# Tuning a helical minibinder against Cas2

The target was the CRISPR-associated endoribonuclease Cas2 1 from Nitrosomonas europaea, or possibly one domain of it. The site in question combined several β-strands with loops and a helical segment toward the C-terminus.

Target sequence: MPADHFLKRQAMSDFIICYDITDPRRLGRLYRYLIKRAVPLQYSVFLFRGDDRQLERCIQDAIELIDEKQDDLRVYPLPGRGLKARIGRPTLPEGIQWSGLPAKW

Starting binder, 63 residues: DEEREYLESALEFLAKQLTKSARYFRRRRRAGKPPSPKAVASFEILKELYELFKEVLEEMEEQ

A model of the two together, with the target as the first chain:
């Protein structure tokens, strides 16, 4: 069986994009870019759902909007089991707070 | 390994953000004013993410 066939069924994943941008103008540009393609968990933390190619494009575009010497941009895979257990379903963002509770996962 | 390193990186970043929130909450308390609801919600989200990554790292260490 071709490995490519199985990978297609598992292409979409969740990632946390988070950042600490020191300049307000760069911060605003990055925020406006990300709000169009990801879901804000809070002002500088986004949930991105996509395959690896989509994520890579998003990261490349984001890198062009920041100053790598002054800014901190990080991307982390979200452990799938943990967030699902805590929030039940995607909770983003009806309100600022979801009902997910700290628990041992 | 690489997975441990990324989890430690995430915890470091989230701890930094949680510390900034704690400083904000202390300033509001000293001013006798409540923190904004948005700041509270953001702190809780950051805390939940921090605890998630921490639990995953701890499970790796326990096998």

All structures and binding outcomes here came from prediction, and none was measured. Each mutant was made from the baseline, meaning the best design up to that point, and compared with it.

## The surfaces of the two binder helices

The first mutant changed binder isoleucine 45 to tyrosine and phenylalanine 53 to leucine, and it scored below the baseline. Both positions lay on helix 2. Neither this mutant nor the starting design could be placed reliably on the target, so contacts offered no explanation.

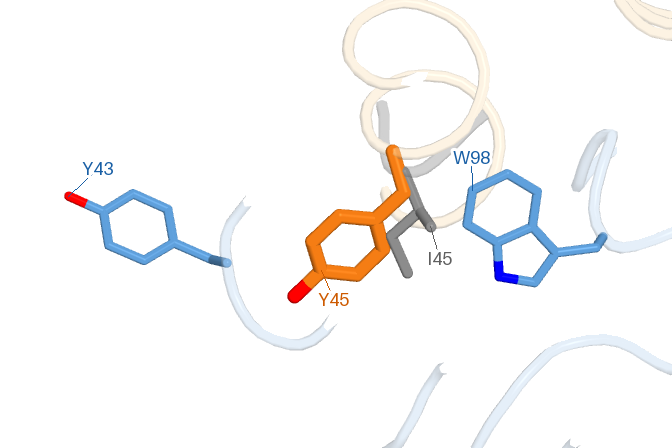
Isoleucine 45 to tyrosine near target Tyr43 and Trp98, with the old binder overlaid on the new pose, the old side chain gray, the new one orange and target residues blue. Each close-up shows one of several predicted models, with close polar atoms joined by dashes; only those that persist from model to model count as bonds in the text.

Phenylalanine 13 to valine on helix 1, with alanine 41 to leucine on helix 2, was expected to give a weaker binder. One side chain shrank and the other grew, but the binding mode stayed uncertain and neither could be blamed alone.

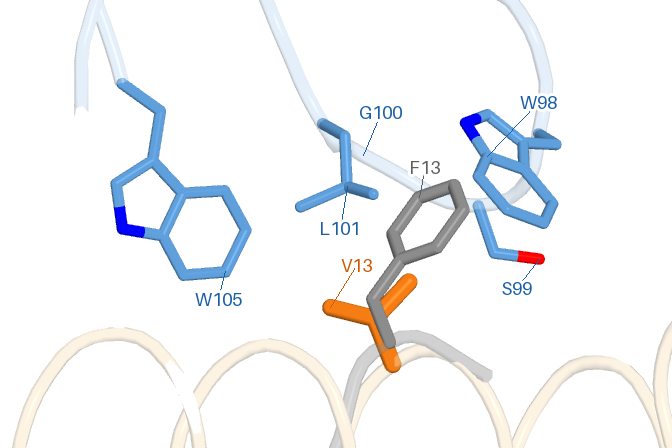
Phenylalanine 13 to valine, overlaid on the new pose, with target Trp98, Leu101 and Trp105.

Changing glutamate 51 to glutamine also scored below the baseline. It removed a negative charge from helix 2, though no dependable pose showed why that mattered.

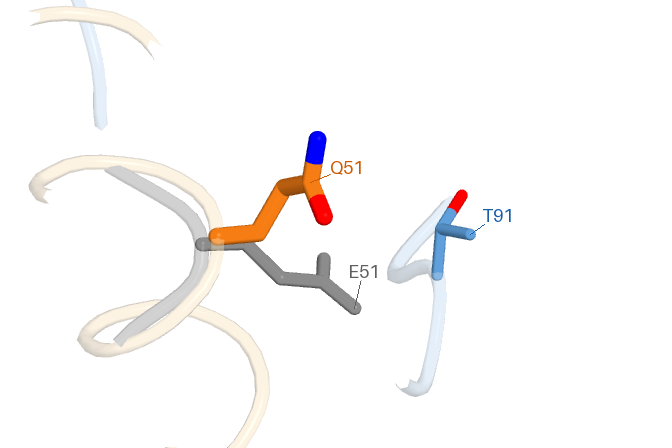
Glutamate 51 to glutamine, overlaid on the new pose, with target Thr91.

With phenylalanine 13 to tryptophan and glutamine 17 to lysine, a weaker binder was again predicted. A larger ring and an added positive charge on helix 1 left the docking unresolved.

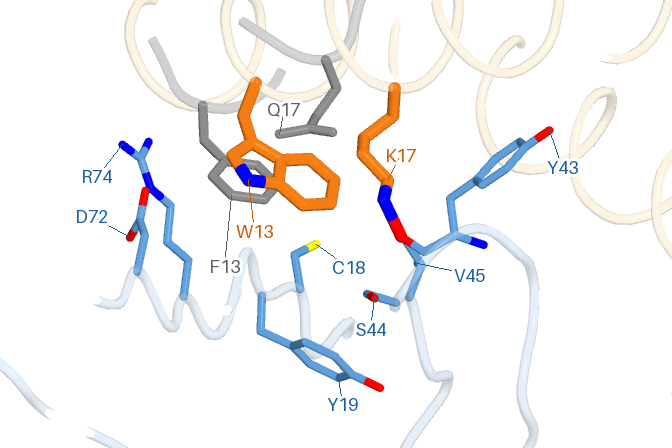
Phenylalanine 13 to tryptophan and glutamine 17 to lysine, with target Cys18, Tyr19, Tyr43 and Asp72.

Alanine 41 to glutamine scored about level with the baseline. The longer polar side chain brought no definite pose, and the starting design stayed in place.

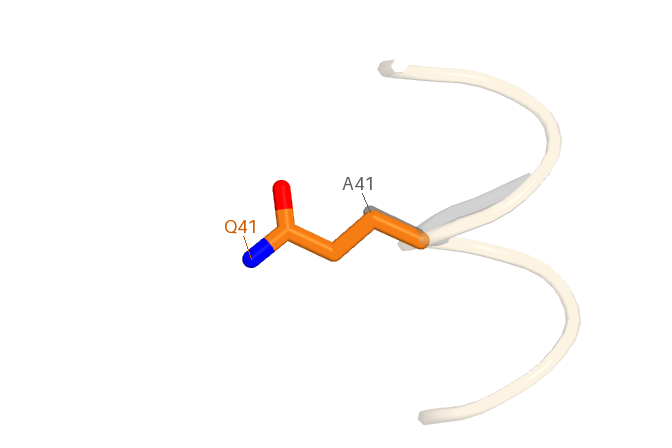
Alanine 41 to glutamine, overlaid on the new pose, with no target residue near enough to draw.

## The target's strands and the region around Trp98

Tyrosine 6 to methionine, together with alanine 41 to leucine, scored above the baseline, and both mutations were carried forward. The binder now had a credible pose, in which Met6 on helix 1 lay against target Tyr76 and Pro77. Flexible, nonpolar methionine may have suited those rings. Binder Leu41 made no consistent contact, but the pairing left the credit unassigned.

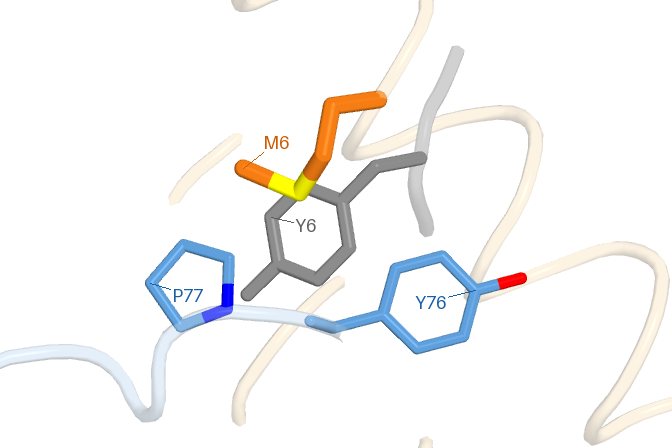
Tyrosine 6 to methionine, with target Tyr76 and Pro77.

The mutant combining glutamine 17 to alanine with serine 42 to alanine was expected to be a far stronger binder, and it became the baseline. On helix 1, Gln17 had only grazed target Asp20, whereas Ala17 sat against target Gln42. On helix 2, Ser42 had touched that same glutamine, whereas Ala42 met target Leu41 and Trp98.

The whole pose shifted. Binder Phe13 reached target Tyr76, binder Leu14 reached target Ile16, and binder Lys20 traded its salt bridge with target Asp20 for packing against Gln42. Small, helix-favoring alanines plausibly let the helices settle closer, although neither mutation was tested alone.

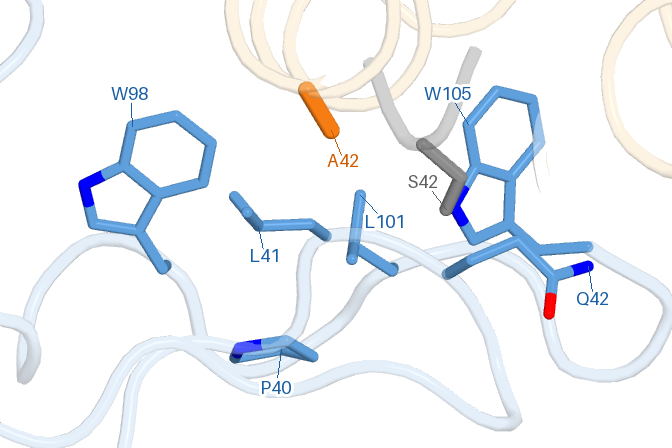
Serine 42 to alanine, with target Leu41, Gln42 and Trp98.

Arginine 4 to glutamate plus lysine 38 to glutamate left predicted binding essentially unchanged, and neither was kept. Position 4 on helix 1 had no lasting target contact in either form. On helix 2, Lys38 had brushed the stretch around target Trp98, while Glu38 rested on Trp98 and Leu101. Elsewhere, binder Leu41 gained target Leu92 and Pro93, while binder Tyr24 and Phe25 lost target Trp105, so gains and losses may have canceled.

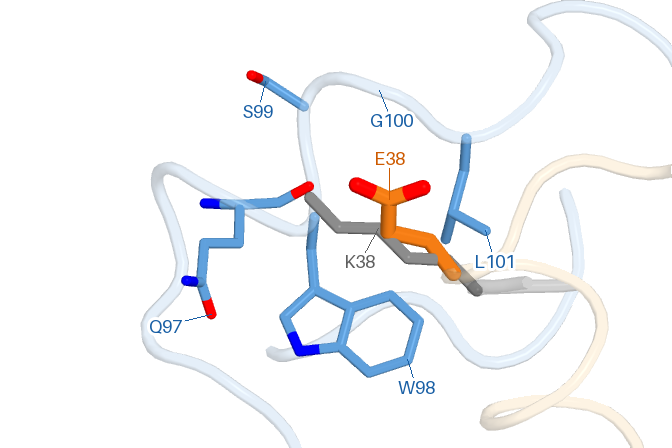
Lysine 38 to glutamate, with target Gln97 through Leu101.

## Along helix 1

Lysine 20 to glutamine and serine 21 to threonine together scored far below the baseline. Binder Lys20 had leaned on target Gln42 and binder Ser21 on target Trp105, but the mutant had no trustworthy pose. The lost charge could have mattered, as could crowding by the β-branched threonine.

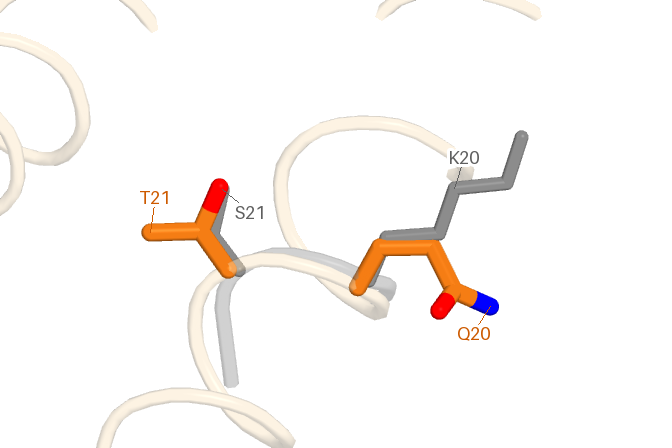
Lysine 20 to glutamine and serine 21 to threonine, overlaid on the new pose, with no target residue near enough to draw.

Phenylalanine 13 to tyrosine was expected to make a slightly stronger binder and was adopted. The ring kept its place against target Cys18, Tyr19, Arg74 and Tyr76, while simple packing with Asp72 became a hydrogen bond. A hydroxyl likely suited this polar edge of the site. Binder Phe25 and Leu46 lost some packing, which may have limited the gain.

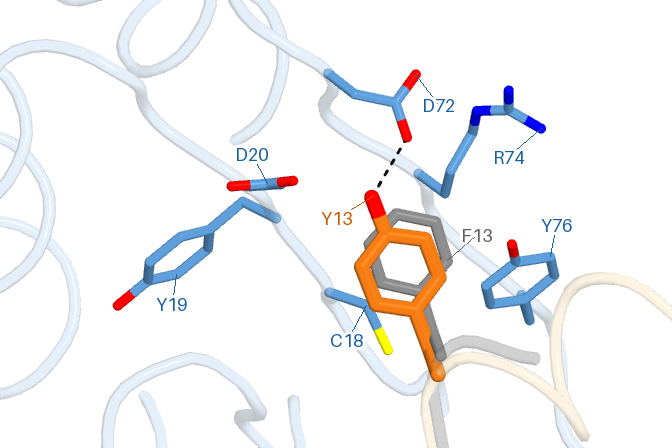
Phenylalanine 13 to tyrosine, with target Cys18, Tyr19, Asp72, Arg74 and Tyr76.

Tyrosine 13 to asparagine, paired with tyrosine 24 to glutamate, scored far below the new baseline. The mutations removed both the ring lying on the target's strands and the ring resting on target Pro102, and the binder could no longer be placed with confidence. Either loss could have been responsible.

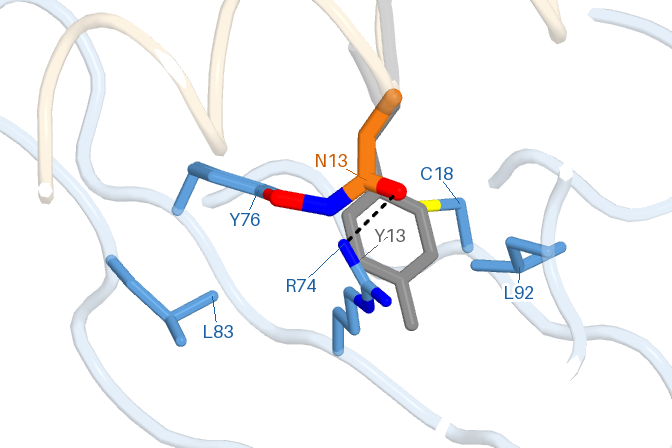
Tyrosine 13 to asparagine, overlaid on the new pose, with target Cys18, Arg74 and Tyr76.

Tyrosine 13 to phenylalanine, again with tyrosine 24 to glutamate, was predicted to yield a much weaker binder. Phe13 kept the ring packing without the hydrogen bond, while Glu24 lost target Pro102 and found no stable partner. Binder Leu14 also left target Ile16, and new backbone hydrogen bonds linking binder Ser9 and Ala10 to target Tyr76 did not compensate.

Since phenylalanine had earlier been only slightly behind tyrosine, most of this drop pointed to position 24. An aromatic ring can stack on proline, and a charged glutamate was probably a poor substitute.

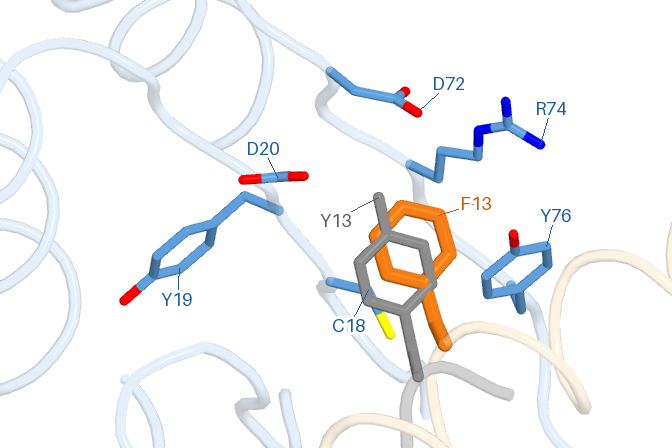
Tyrosine 13 to phenylalanine, with target Cys18, Tyr19, Asp72, Arg74 and Tyr76.

The mutant carrying methionine 6 to tryptophan and tyrosine 13 to valine scored far below the baseline too. Both old side chains had touched target Tyr76, and without them the pose became uncertain. Valine was perhaps too short to replace the ring, or tryptophan too bulky for its spot.

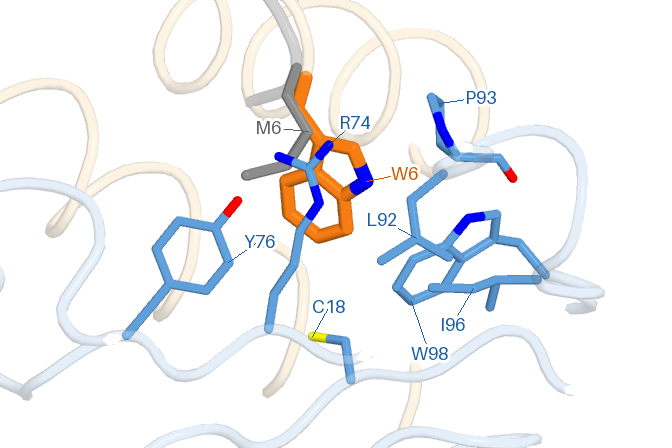
Methionine 6 to tryptophan, overlaid on the new pose, with target Arg74, Tyr76, Leu92 and Trp98.

## Helix 2 and the target's loops

Lysine 38 to glutamine with glutamate 48 to aspartate scored on a par with the baseline and was not retained. Gln38 settled against target Gly100, which the lysine had only skimmed. Glu48 had formed a salt bridge with target Arg86 and a hydrogen bond with Thr91. The shorter Asp48 lost Thr91 but kept the bridge, adding a backbone hydrogen bond with Arg86 and packing against target Leu83. Binder Glu51 also paired with Arg86, yet these new contacts brought no clear advantage.

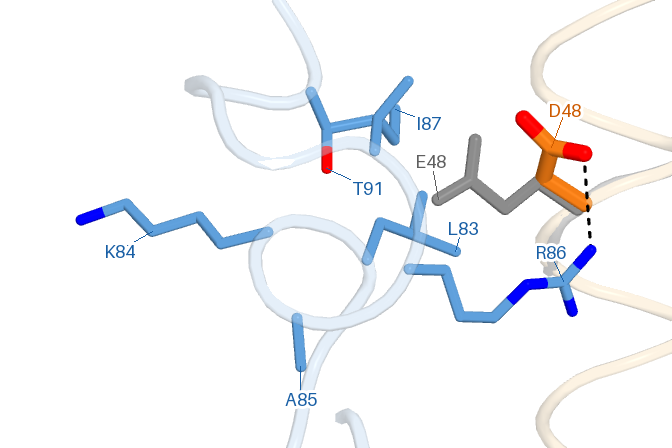
Glutamate 48 to aspartate, with target Leu83, Arg86 and Thr91.

## The interface as a whole

The best design carried Met6, Tyr13, Ala17, Leu41 and Ala42 as its changes. It was expected to be a far stronger binder than the start, with a confidently modelled interface.

Final sequence: DEEREMLESALEYLAKALTKSARYFRRRRRAGKPPSPKAVLAFEILKELYELFKEVLEEMEEQ

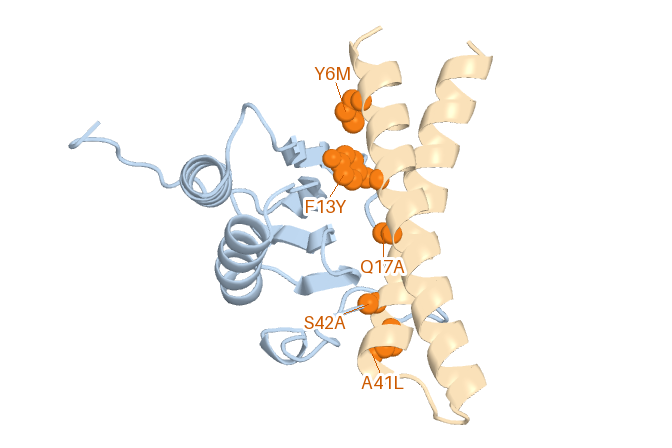
The final complex, with the target pale blue, the binder pale orange and side chains that differ from the start as orange spheres.

On helix 1, the predictions favored an aromatic ring at position 13, preferably a tyrosine reaching target Asp72, and Tyr24 against target Pro102. Met6 beside target Tyr76 and small alanines at 17 and 42 were also favored, though each arrived in a double mutant.

Helix 2 supplied a nonpolar face: binder Leu41, Ala42 and Ile45 covered target Trp98, and binder Leu49 and Phe53 met target Ile16. Either acid at 48 could pair with target Arg86, and positions 4 and 38 appeared tolerant. The predictions argued against glutamate at 24, against the combinations that removed the ring at 13, and against swapping Lys20 and Ser21 together for glutamine and threonine.